Client: The target is ferrous iron transport protein A from unclassified Rhodospirillales: MPISQEHIIAGRSYRTAANELREVSAIEQDEVVYHSLFPGAAGLMVRTHAKRVALIRFAAEAQTEVERPLHGAGRAPA

The starting minibinder is: SFEIRALMRKIRSVMDRIERAGRLSPADIDFLVEQLWELQRLAQAASPEFMREFKRIRDRFFRIVARLRNQ

Structure prediction before any mutation:
């Protein structure tokens, strides 16, 4: 199911239909500032530069919210 | 298969160039991350053999980043 715009929150991460992991760093009115994150072994991550996209487009591309970090699944303490 | 191998070849070519130059640009990182997401998707749907090849390419990318991004 697509994610509603109101559920896009700074500090959270989302996965697209293309399996891309996106971390939202800011929401500014109707735009989302995010980074693409590519996970490697042992919790390593490579992070792109900040990208900016309309909130409506970001929400349309998002498929799921990531409930646990991919690089530390089951190991992230509260 | 031909699509996956073409993408692997493109990614390897870019990594070869970066290693020869000894420099990793922000644009290189963005490009490779985008291509690696696509390669992972294709390899995962294709076969365990392609997933092993993908993991080798991924591991090489991370080594390049570790060496060159911190310089």
């Amino acid at each position: 199911m697509p994610i509603s715009q109101e559920h896009i929150i700074a500090g959270r991460s989302y996965r697209t239909a293309a399996n891309e992991l996106r971390e939202v760093s800011a929401i500014e009115q109707d735009e989302v500032v995010y980074h693409s994150l590519f996970p490697g072994a042992a919790g390593l991550m490579v992070r792109t530069h900040a990208k900016r996209v309309a909130l409506i487009r970001f929400a349309a591309e998002a498929q799921t919210e990531v409930e646990r970090p991919l690089h530390g699944a089951g190991r992230a303490p509260a | 298969s031909f699509e996956i191998r073409a993408l692997m070849r493109k990614i390897r070519s870019v990594m070869d160039r970066i290693e020869r130059a000894g420099r990793l640009s922000p644009a290189d990182i963005d490009f490779l991350v985008e291509q690696l997401w696509e390669l992972q998707r294709l390899a995962q749907a294709a076969s365990p053999e392609f997933m092993r090849e993908f993991k080798r390419i991924r591991d090489r990318f991370f080594r390049i980043v570790a060496r060159l991004r911190n310089q």

Where do they meet?

Consultant: The binder's second and third helices cover target strands around Phe38 and Val46, plus the loop carrying Thr48 and His49. All structures and binding changes here are computed, not measured.

Client: Say what D30L with Q40V does to the interaction.

Consultant: It loosens it sharply in the prediction, leaving no reliable pose. Binder Asp30 hydrogen-bonds to target His49, which leucine's side chain cannot do. Binder Gln40 only grazes the target, so Asp30 is the likelier loss.

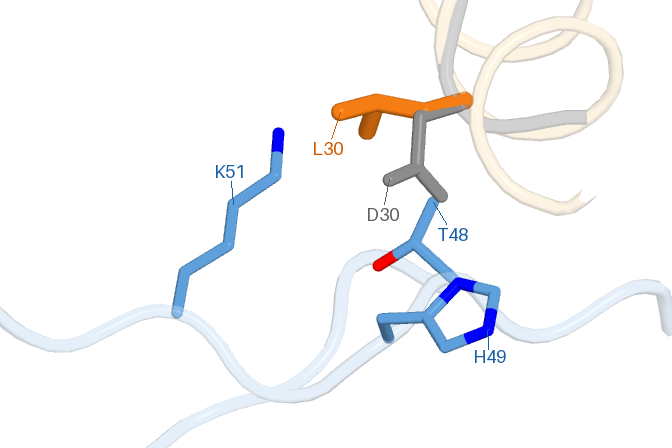
D30L overlaid on the parent pose near target Thr48, His49 and Lys51, with old side chains gray, new ones orange and target residues blue. Here and below, any dashes link polar atoms that lie close in one sampled model; the discussion ignores those that don't recur across predictions.

Client: Do E34D and L36I weaken or strengthen the grip?

Consultant: They greatly weaken the predicted grip, and placement becomes uncertain. Binder Glu34 has no steady contact, but Leu36 rests on target Phe38, where isoleucine's branching may fit poorly.

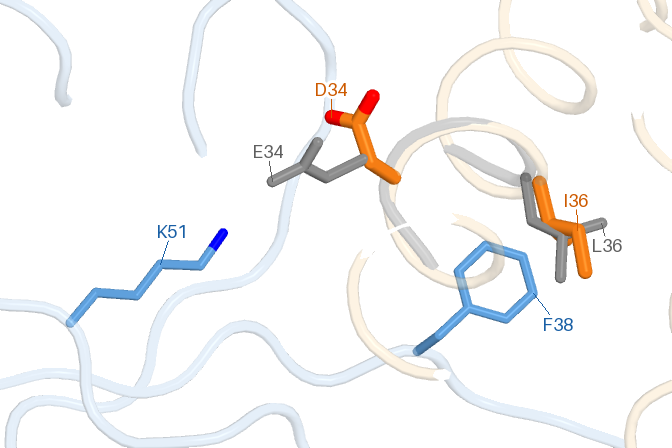
E34D and L36I overlaid on the parent pose near target Phe38 and Lys51.

Client: Would a Q44R, R58P mutant beat the parent sequence?

Consultant: Probably not; it should fall far short, with no dependable docking. Binder Gln44 makes no lasting contact, whereas Arg58 lies against target Phe38, and proline could disrupt the third helix.

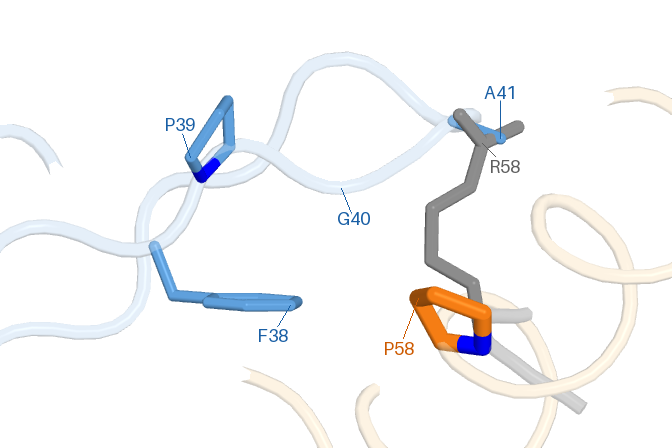
R58P near target Phe38, Pro39, Gly40 and Ala41.

Client: What do L36G, W37Y and Q44A do?

Consultant: The modelled interaction loosens drastically and has no clear pose. Binder Trp37 spans target Asn19 to Leu21 and Leu37 to Pro39, and hydrogen-bonds to Ser36. Tyrosine covers less, while glycine removes Leu36's packing and destabilizes helices.

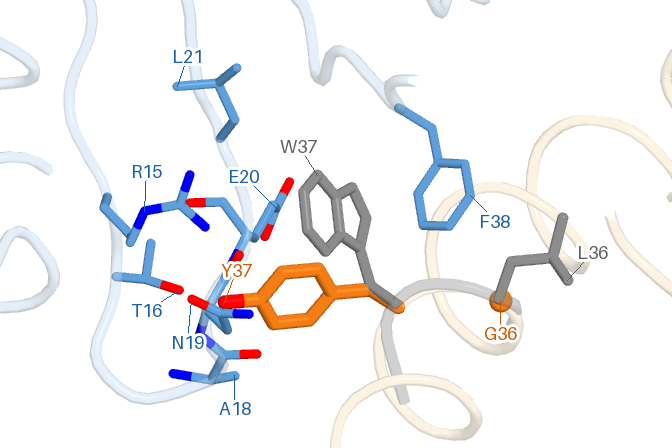
W37Y and L36G overlaid on the parent pose near target Asn19, Leu21 and Phe38.

Client: Is the grip weaker or stronger with F54I and F61L?

Consultant: Weaker, by prediction. Binder Leu61 still meets target Val46, but Ile54 loses Phe54's contact with target Phe38. Binder Arg69 also loses its bond to the target Arg47 backbone, and gains elsewhere apparently don't compensate.

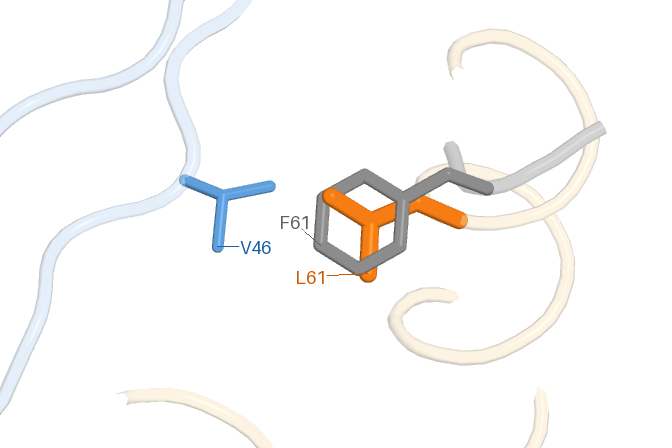
F61L beside target Val46.

Client: Assuming V33A with F61Y were built, would it win?

Consultant: It is expected to lose badly, without a credible pose. Binder Val33 sits against target Phe38 and Thr48, so alanine may leave a gap. Tyrosine also brings a hydroxyl toward the target's nonpolar Val46.

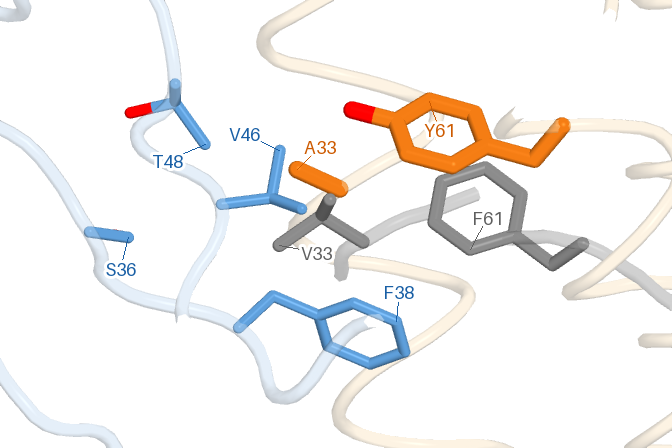
V33A and F61Y near target Ser36, Phe38, Val46 and Thr48.

Client: Say what I29K, E34R and R69K do.

Consultant: Nothing notable; the predicted interaction holds, and the parent sequence stays. Binder Lys29 reaches target Val46 and Thr48, and Asp30 gains a salt bridge to target Lys51. However, binder Arg34 puts positive charge near that lysine, and Lys69 drops the Arg47 bond. These may cancel.

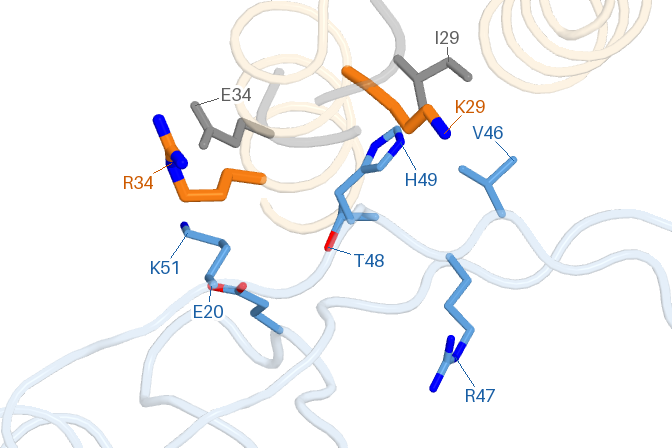
I29K and E34R near target Val46, Thr48 and Lys51.

Client: Do P26A and D30E weaken or strengthen the grip?

Consultant: They weaken it severely in the model, which finds no convincing pose. Binder Pro26 and Asp30 both engage target His49. Alanine offers less surface, and glutamate keeps the charge but may overshoot the hydrogen bonds.

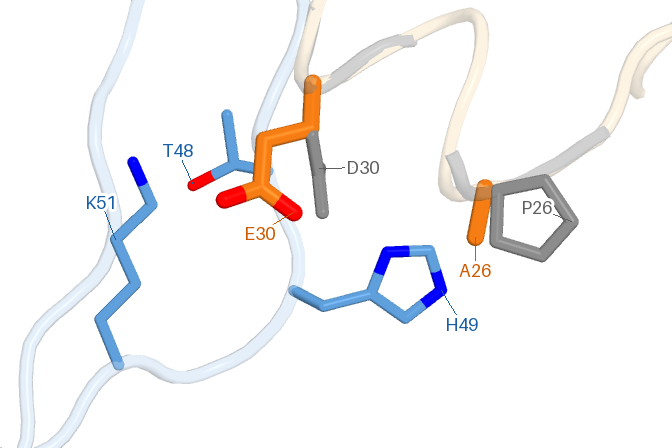
D30E and P26A overlaid on the parent pose near target Thr48, His49 and Lys51.

Client: Would Q44M with R58Y outperform the parent sequence?

Consultant: Probably not; predicted binding falls steeply and the pose is unresolved. Only Arg58 touches the target, at Phe38, and a rigid ring may fit worse than its flexible chain.

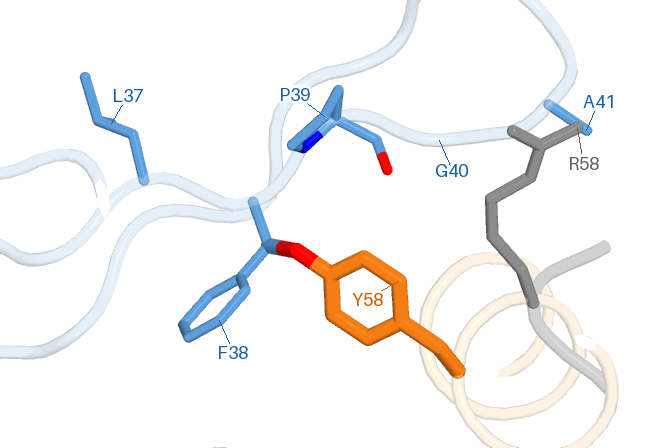
R58Y near target Phe38, Pro39 and Gly40.

Client: How do R41F, F54M and V65Y affect the interaction?

Consultant: They are predicted to tighten it, so this mutant becomes the parent sequence. Binder Phe41 keeps the contact with target Ala18, and Tyr65 that with Val46, perhaps burying more nonpolar surface. Binder Trp37 gains a bond to the target Leu37 backbone. Met54 leaves Phe38 and the Arg69 bond goes, as with F54I and F61L, so those contacts seem dispensable. No substitution can be credited alone.

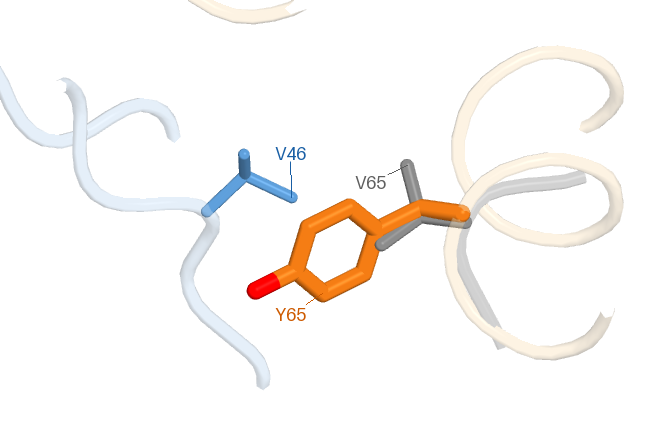
V65Y beside target Val46.

Client: Do P26Q, V33Y and L36F weaken or strengthen the grip?

Consultant: They weaken the computed grip greatly. Binder Gln26 and Tyr33 add hydrogen bonds to target Arg47 and Glu20, and Phe36 stays on Phe38. But the pose shifts, and binder Trp37 loses target Leu21 and Ser36. The added bulk may displace it.

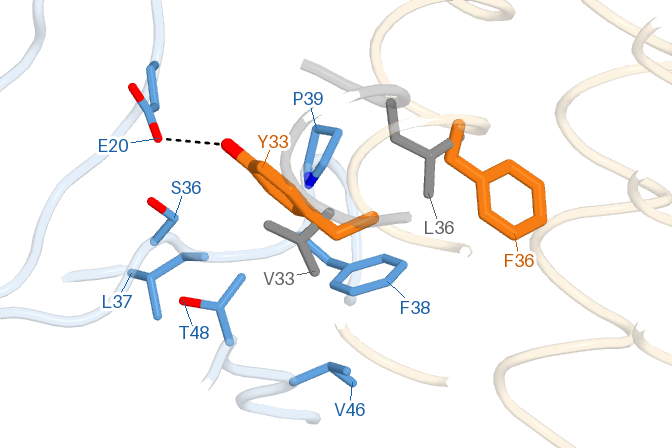
V33Y and L36F near target Glu20, Phe38 and Thr48.

Client: Would L36I with Y65Q come out ahead?

Consultant: It should trail far behind, with no trustworthy placement. Isoleucine again alters the packing against target Phe38, while glutamine replaces the ring on target Val46 with a polar group.

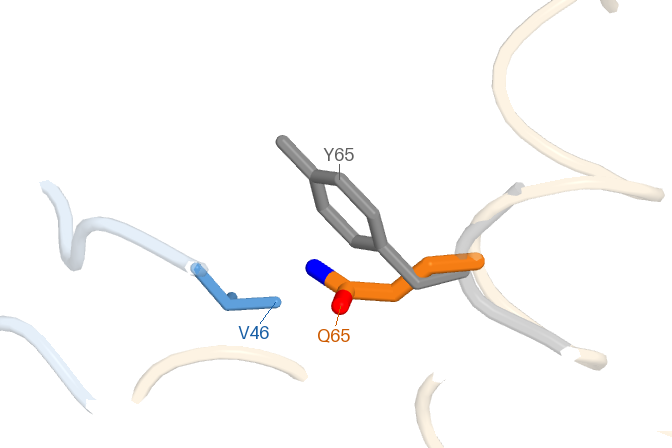
Y65Q overlaid on the parent pose beside target Val46.

Client: Say what E34Q, R58I and F61A do.

Consultant: Predicted binding holds about level, so the parent sequence stays. The pose shifts: binder Ala61 meets target Phe38 instead of Val46, and Ile58 moves onto Gly40. Binder Glu34's salt bridge to target Lys51, present in this parent, gives way to one from Asp30, possibly an even trade.

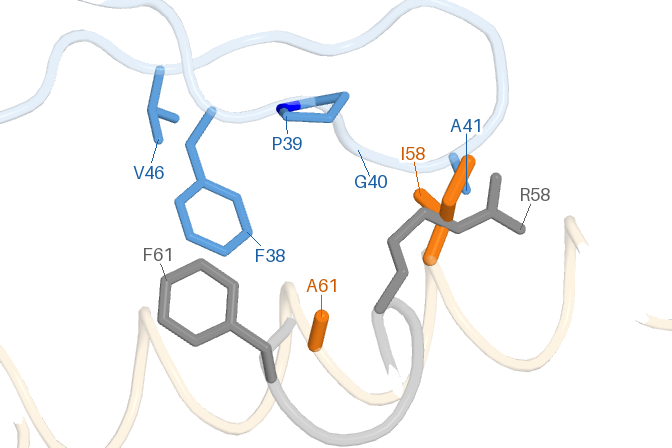
R58I and F61A near target Phe38, Gly40 and Val46.

Client: Do W37Y and F62Y weaken or strengthen the grip?

Consultant: They weaken it heavily in the prediction, and no pose stands out. Tyrosine may not reproduce binder Trp37's packing and hydrogen bonds. Binder Phe62 lies on target Phe38 to Gly40 and Leu44 to Val46, a largely nonpolar patch that may resist a hydroxyl.

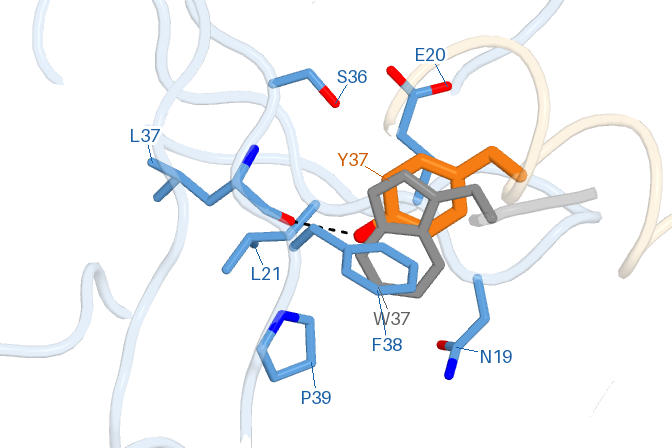
W37Y near target Asn19, Leu21, Ser36 and Leu37.

Client: If P26D with F61S were built, would it beat the parent sequence?

Consultant: Most likely, yes, by prediction, and it becomes the new parent. Binder Asp26 stays on target His49, while Ser61 trades Val46 for Phe38. The pose shifts, bringing binder Ile29 onto target Thr48 and His49 and pairing Asp30 with Lys51. The F61A mutant shifts similarly, suggesting a small residue here permits the move, though that alone doesn't explain the gain.

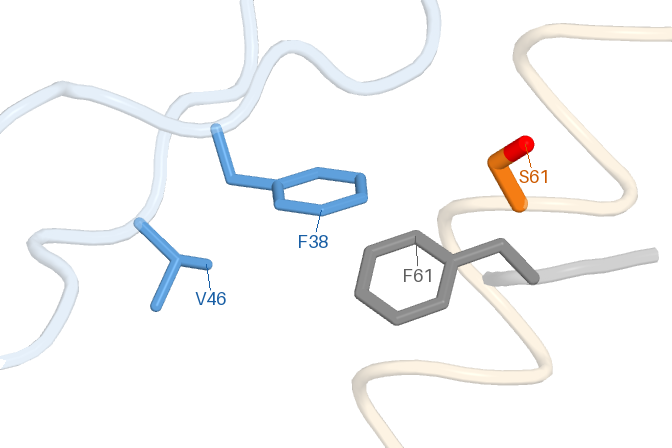
F61S near target Phe38 and Val46.

Client: What do D26Y, F62Q and R69V do?

Consultant: They loosen the modelled interaction considerably. Binder Tyr26 retains target His49, and Val69 gives up only a glancing contact. Polar Gln62 touches target Phe38 and Val46 but leaves Gly40. The binder shifts, and its Asp30 loses the His49 bond.

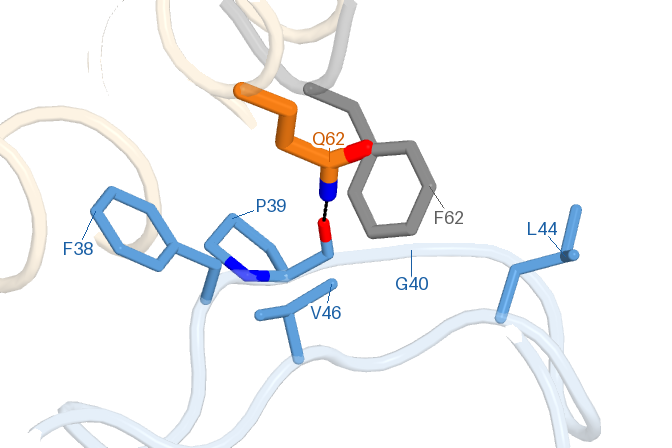
F62Q near target Phe38, Gly40 and Val46.

Client: Is the grip weaker or stronger with D26P and F62H?

Consultant: Much weaker in the prediction, with the pose in doubt. Proline is the original residue beside target His49, so I suspect histidine, which is more polar than binder Phe62 against target Gly40 and Val46.

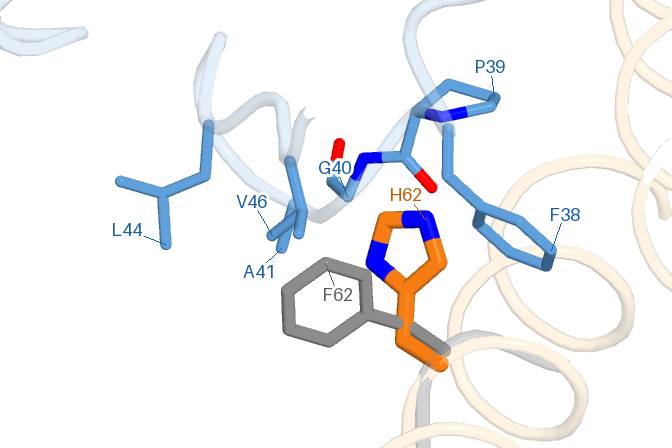
F62H overlaid on the parent pose near target Phe38, Gly40 and Val46.

Client: Which design is best overall?

Consultant: The one carrying P26D, R41F, F54M, F61S and V65Y, confidently posed and predicted to bind far better than the start: SFEIRALMRKIRSVMDRIERAGRLSDADIDFLVEQLWELQFLAQAASPEFMREMKRIRDRSFRIYARLRNQ

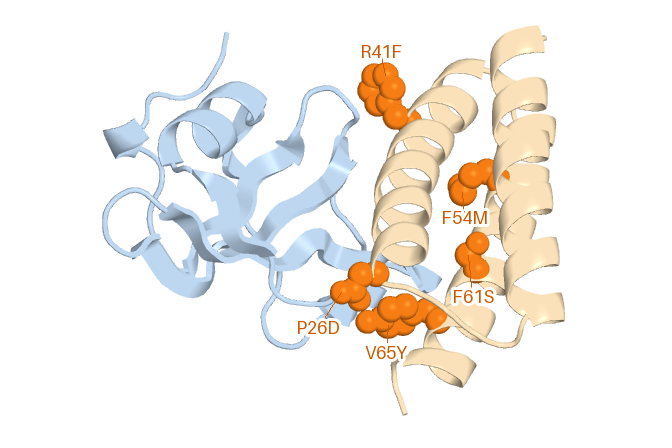
The final complex, with target pale blue, binder pale orange and substituted side chains as orange spheres.

Client: What does this target want from a binder?

Consultant: The predictions favor nonpolar cover over target Phe38 and Val46, supplied by binder Val33, Leu36, Phe62 and Tyr65. They favor Trp37 for broad packing and a backbone hydrogen bond, and Asp30 to pair with target His49 and Lys51. The best design also has Asp26 and Ile29 at the His49 loop, Phe41 on target Asn19, flexible Arg58 bonding to the Gly40 backbone, and a small residue at 61.

They argue against resizing binder residues 33 and 36, replacing Asp30 or Trp37, putting proline or tyrosine at 58, or making 62 more polar. Since every mutant combines substitutions, each preference remains an inference.